Scientist: The binder covers a helical face of a DUF4351 domain-containing protein from Candidatus Chloroploca mongolica, where leucines lie among charged side chains.

The target sequence is: TRRFEAEVATWQTPIQEAVVELITEWELKGREEGREEGREEGRQEERQALILRLLERKVGRLSEVTRREVLALTPAQLLTLSEALLEFDTLSDLTDWLVQQKAGA

The starting minibinder is: SNSDEADRLIKLLEENLRELIRAFFLGEEGEEGDDSEEYSEIFEEILALLDEIDELRRRARSQ

The two are predicted to dock like this:
Amino acid sequence: TRRFEAEVATWQTPIQEAVVELITEWELKGREEGREEGREEGRQEERQALILRLLERKVGRLSEVTRREVLALTPAQLLTLSEALLEFDTLSDLTDWLVQQKAGA
Amino acid sequence: SNSDEADRLIKLLEENLRELIRAFFLGEEGEEGDDSEEYSEIFEEILALLDEIDELRRRARSQ
Repeated sequence: TRRFEAEVATWQTPIQEAVVELITEWELKGREEGREEGREEGRQEERQALILRLLERKVGRLSEVTRREVLALTPAQLLTLSEALLEFDTLSDLTDWLVQQKAGA
Repeated sequence: SNSDEADRLIKLLEENLRELIRAFFLGEEGEEGDDSEEYSEIFEEILALLDEIDELRRRARSQ
């Protein structure tokens, strides 16, 4: 791990810095601006928006029907989708995944 | 080899991306759903990181 980290710093430093900055910014924001919250529904909408944008980057444009199916997922299902989508290549990967969620639910 | 180490880097970055997405989702029980502009900045950073990870995957497969 130490050797791997040293090699990572050599090859992919900008990426590693971006990851660290994002994590740090999120932690600081949570501490500093936690006073202006109060809209848990807004958070769900932001989660949904993130997932839809990630999906569009991975599999392309979503139909309105598919988009609504994604928006209907529970927060736990959205999180699981966020992990699965990293390996999607096509829209069929998404629609198959959605079918599996309904069958497993 | 360099191909194996690139695969390890990609997986490490994917795990970090998963952690970032989880942190974004959980927002930390911090109920701060306020200002969409800051969420948009973090949002775009997550998307940019995803794009970079996917680019690394493409390069690794070409190698």

Colleague: All structures here are predicted, and every effect on binding comes from a calculation, not a measurement.

Scientist: What happens with N16T and R22K, in the binder's first helix?

Colleague: The modelled interface is essentially unchanged, so the starting design remains the current lead. The binder repositions, and Thr16 grazes target Val19, where asparagine had no lasting partner. Lys22 keeps arginine's faint touch on target Leu79 but not on Glu83.

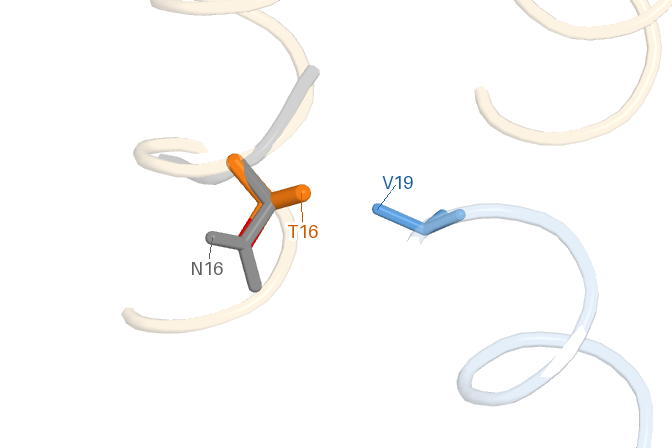
N16T near target Val19, with the old side chain gray, the new one orange and target residues blue. These views use one predicted model apiece and draw its polar contacts as dashes; the discussion ignores those that don't recur across predictions.

Scientist: And E29A, in the loop?

Colleague: It makes no real difference and is dropped. The binder settles differently, but neither glutamate nor alanine engages the target.

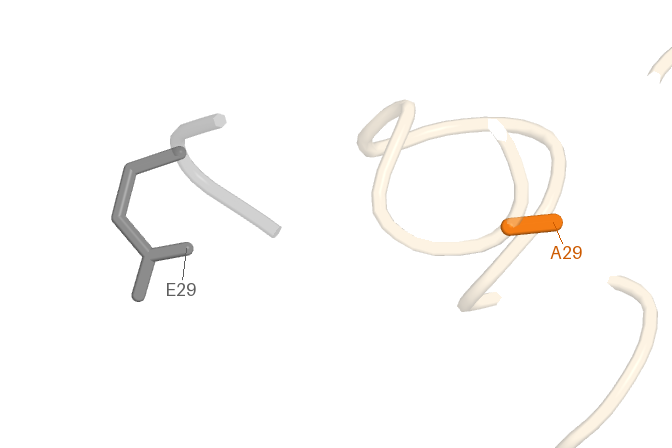
E29A, with the old binder laid onto the new pose and no target residue close enough to draw.

Scientist: What about E19R, in the first helix?

Colleague: The modelled interface improves, giving a new lead. Glu19 had no partner, whereas Arg19 rests against target Ile23 and forms a salt bridge with Glu27. Arginine's long chain and positive tip plausibly suit that pair, though contacts also appear at both ends of the binder.

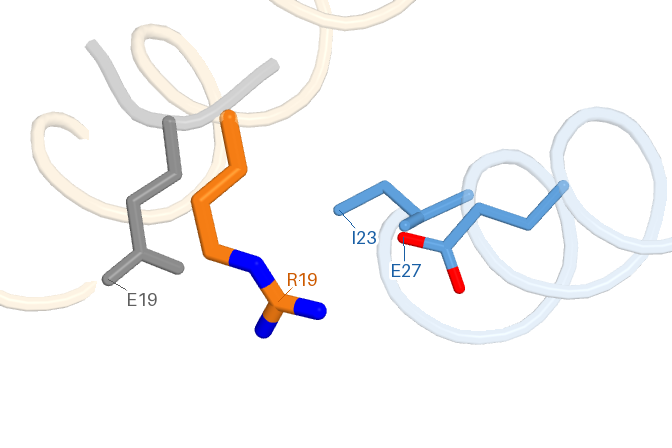
E19R with target Ile23 and Glu27.

Scientist: How does E5K fare, near the start of that helix?

Colleague: The modelled interface deteriorates, so we keep Glu5. It had no regular target contact, yet with lysine the binder cannot be placed reliably. The contacts don't explain why.

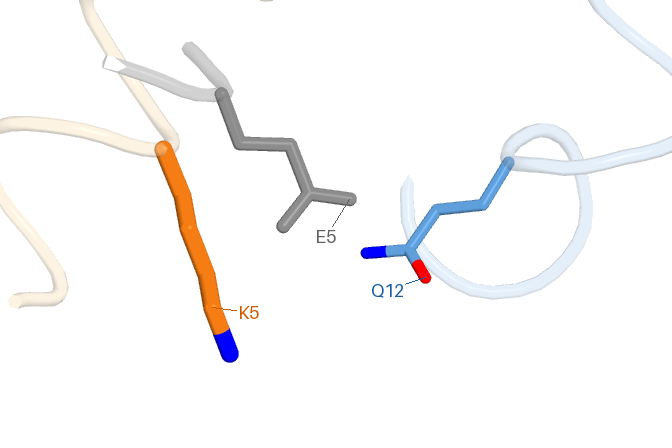
E5K with target Gln12.

Scientist: Suppose we combine R22Y with D51Q, in the second helix?

Colleague: The pair is rejected, as the modelled interface deteriorates. In the current lead, Arg22 forms a salt bridge with target Glu83, and Asp51 with target Arg57. Neutral replacements cannot make those bridges, which may matter, but the new placement is uncertain and neither substitution can be singled out.

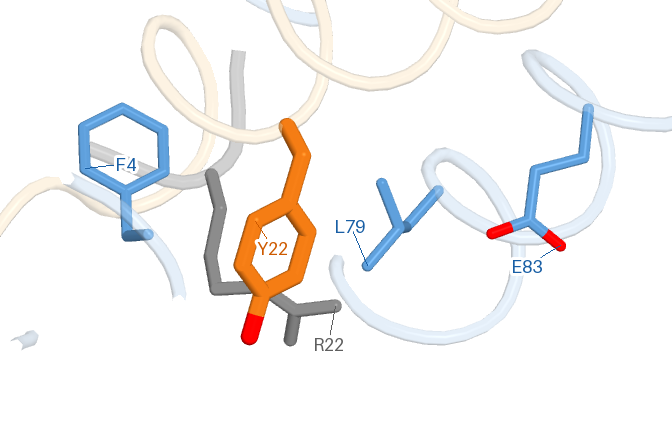
R22Y with target Phe4, Leu79 and Glu83.

Scientist: What do E15R and R57K do, one in each helix?

Colleague: Together they improve the modelled interface, and both are kept. Position 15 stays clear of the target. Binder Lys57 remains near the similarly charged target Lys58 and loses arginine's hydrogen bond to the backbone of target Leu86. These contacts offer no obvious reason for the gain.

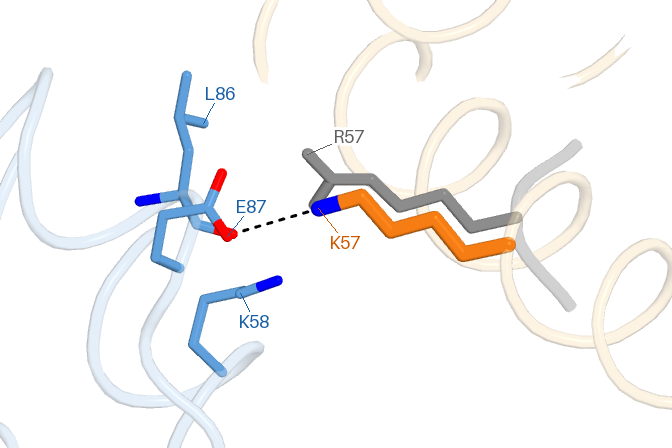
R57K with target Lys58, Leu86 and Glu87.

Scientist: Next are N2Q and E14W, both in the first helix.

Colleague: The modelled interface deteriorates sharply, and the current lead stands. Asn2 lay against target Thr1 and Glu5, and Glu14 against target Leu86, near Glu87. Tryptophan may be too bulky there, but with no trustworthy placement and two substitutions, that is a guess.

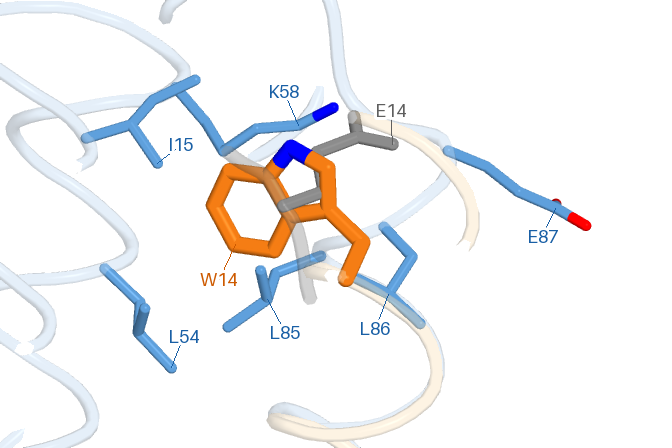
E14W with target Ile15, Leu54, Lys58, Leu85, Leu86 and Glu87.

Scientist: How about F24Y in the first helix, with E28N in the loop?

Colleague: The modelled interface holds level, and neither is adopted. Tyr24 retains phenylalanine's contact with target Leu50 while trading Glu46 for Trp26, so either ring seems acceptable. Asn28 gives up glutamate's glancing contacts, and some peripheral packing disappears.

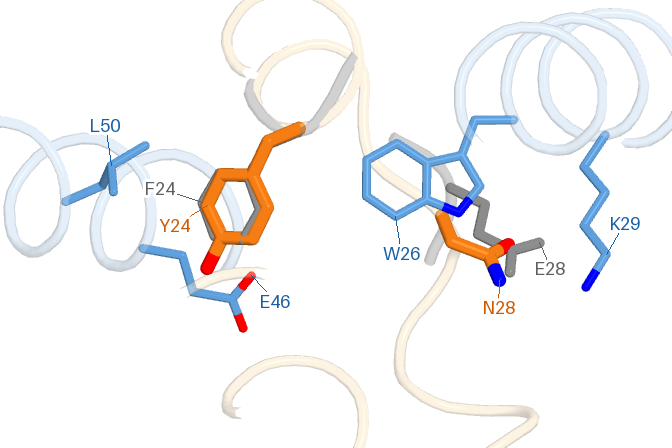
E28N and F24Y with target Trp26, Lys29, Glu46 and Leu50, the old binder laid onto the new pose.

Scientist: And Y39D, in the second helix?

Colleague: It is set aside because the modelled interface deteriorates. Tyr39 leaned on target Trp26, while Asp39 puts a negative charge beside target Glu46. Repulsion and lost packing are plausible causes. The binder also moves, and Arg19 loses its contact with target Ile23.

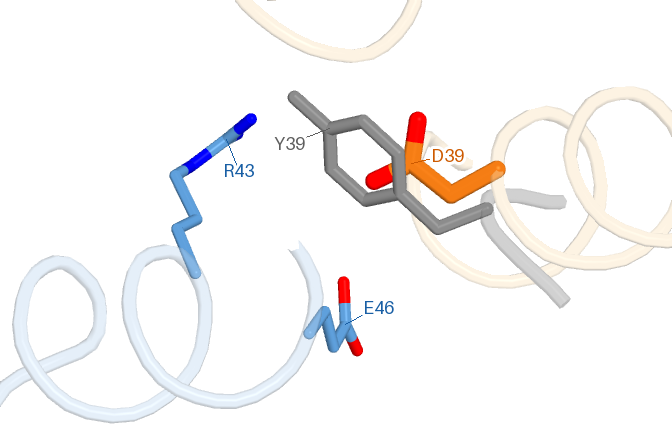
Y39D with target Arg43 and Glu46, the old binder laid onto the new pose.

Scientist: What comes of D34L, in the loop, with Y39R?

Colleague: The modelled interface improves greatly, and this becomes the current lead. Asp34 had no partner, but Leu34 nestles against target Trp26 and Lys29. Arg39 leaves Trp26 for a salt bridge with target Glu46. Given the aspartate result, positive charge seems to suit position 39, though this step cannot divide the credit.

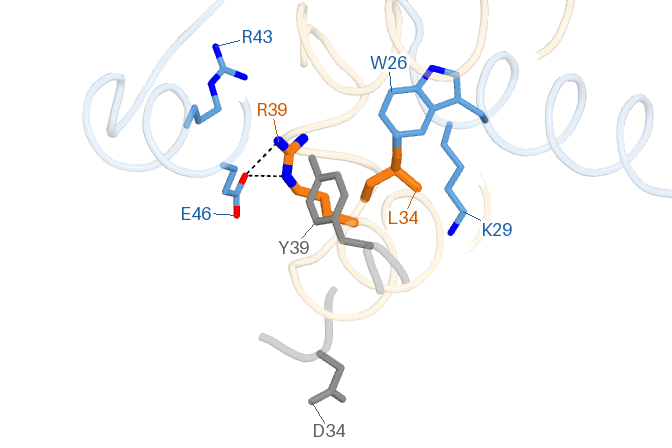
Y39R and D34L with target Trp26, Lys29, Arg43 and Glu46.

Scientist: What about E31G and G33P, within the loop?

Colleague: Both are carried forward, since the modelled interface improves. Neither new residue engages the target, and Gly33's light touch on target Lys29 goes. The binder shifts, shedding some first-helix contacts, while its Lys57 gains a salt bridge with target Glu87. Flexible glycine and rigid proline may act indirectly by reshaping the loop.

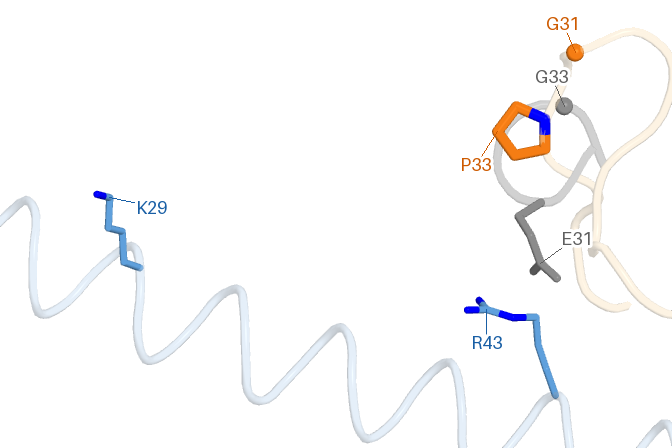
G33P and E31G with target Lys29 and Arg43.

Scientist: And L50A, in the binder's second helix?

Colleague: The modelled interface hardly changes, and leucine stays. It lay against target Leu54, Arg57 and Lys58, whereas alanine only brushes Leu54. Binder Asp51 also loses its packing against target Arg57. Evidently a well-connected side chain can be dispensable in the prediction.

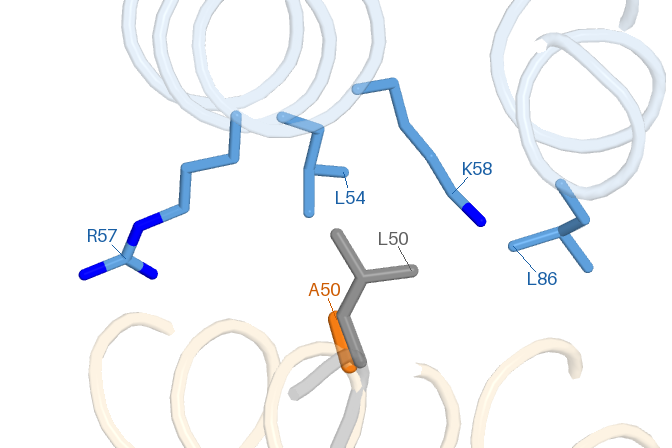
L50A with target Leu54, Arg57, Lys58 and Leu86.

Scientist: How does R22Y fare alongside F25L, in the first helix?

Colleague: The modelled interface deteriorates, so the current lead holds. Tyr22 keeps arginine's contact with target Leu79 and adds a hydrogen bond to Glu83. Leu25 preserves the backbone hydrogen bond to target Arg47 and still meets Leu79, but misses Ile51 and Leu78, which phenylalanine reached.

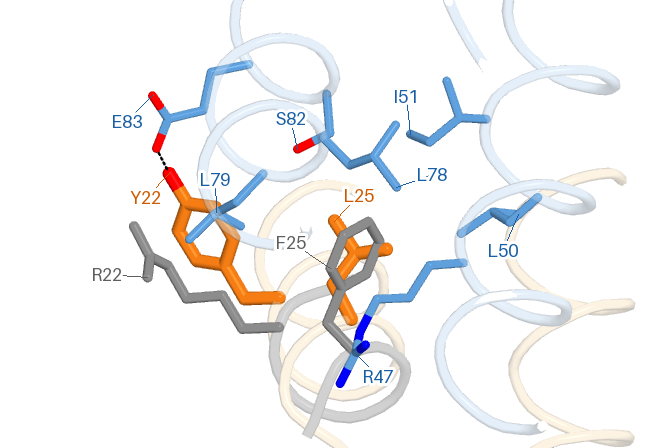
F25L and R22Y with target Arg47, Leu50, Ile51, Leu78, Leu79, Ser82 and Glu83.

Scientist: And R22Y alone?

Colleague: That leaves the modelled interface about the same and isn't kept. Tyrosine again meets target Leu79 and hydrogen-bonds to Glu83. This points to F25L in the previous step, probably because leucine fills that hydrophobic pocket less fully. It also casts suspicion on D51Q earlier, although that was a different background.

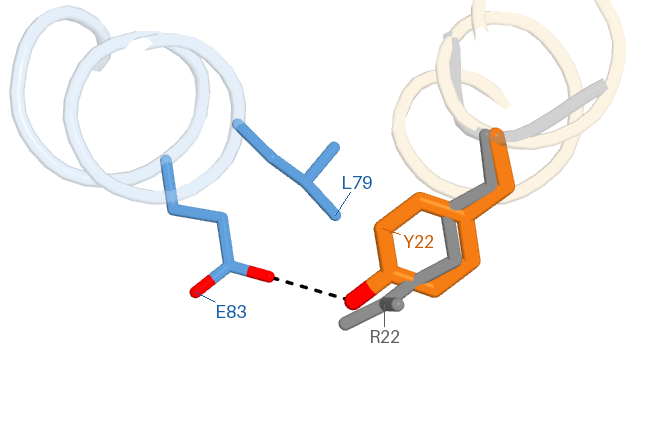
R22Y with target Leu79 and Glu83.

Scientist: What does L12I do, in the first helix?

Colleague: The modelled interface stays much as it was, and Leu12 remains. Neither side chain has a lasting target contact.

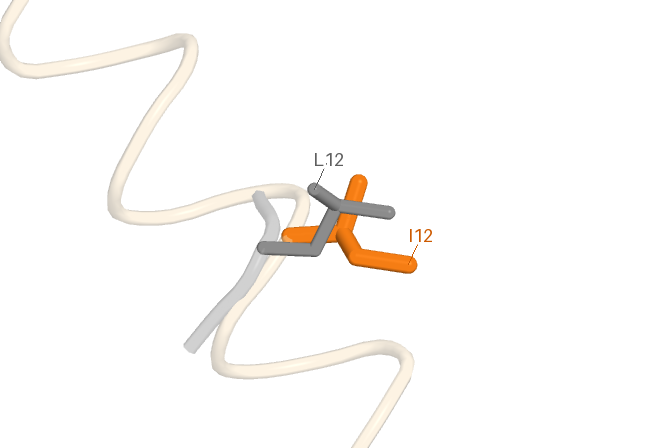
L12I, with no target residue close enough to draw.

Scientist: And S62A, at the end of the second helix?

Colleague: There is no appreciable change, so serine stays. Neither residue engages the target, and binder Arg22 losing touch with target Leu79 carries no evident cost.

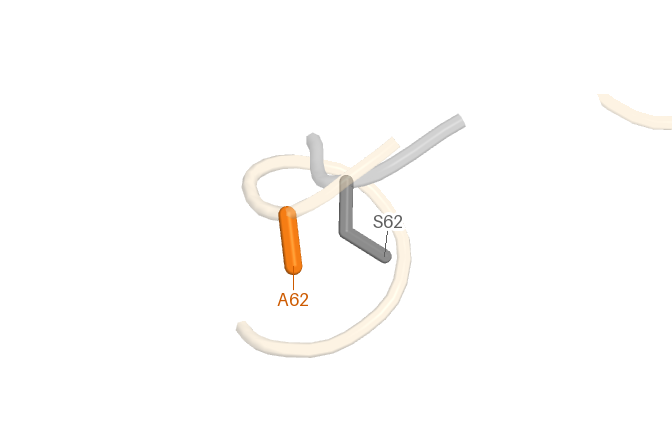
S62A, with no target residue close enough to draw.

Scientist: Which design comes out best overall?

Colleague: The one carrying E15R, E19R, E31G, G33P, D34L, Y39R and R57K. Its modelled interface is greatly improved over the start and is predicted with confidence.

Its sequence is: SNSDEADRLIKLLERNLRRLIRAFFLGEEGGEPLDSEERSEIFEEILALLDEIDELKRRARSQ

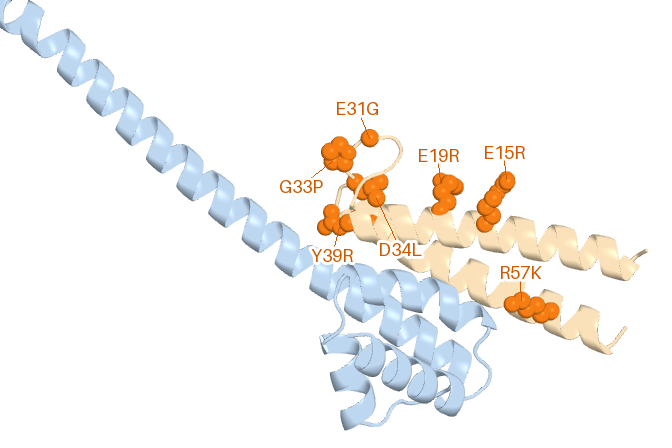
The final complex, with the target pale blue, the binder pale orange and side chains that differ from the start as orange spheres.

Scientist: So what does this target want from a binder?

Colleague: The predictions favor a hydrophobic center with matched charges around it. Binder Phe25 fills the pocket at target Arg47, Ile51, Leu78 and Leu79, and an aromatic ring at position 24 covers target Leu50. Binder Phe43, Ile46 and Leu47 cover the target's Leu50 and Leu54 patch, though they were never varied.

Around that, the favored design sets binder Arg39 against target Glu46, Lys57 against Glu87, and Asp51 and Asp54 against target Arg57 and Lys58. Arg19 and the loop with Gly31, Pro33 and Leu34 came with gains, though none is among the final design's main contacts. Binder positions 12, 22, 29, 50 and 62 tolerate the replacements tried.

The predictions argue against leucine at binder position 25, aspartate at 39 and lysine at 5. Less certainly, since each came with another substitution, they discourage tryptophan at 14 and neutralizing Asp51.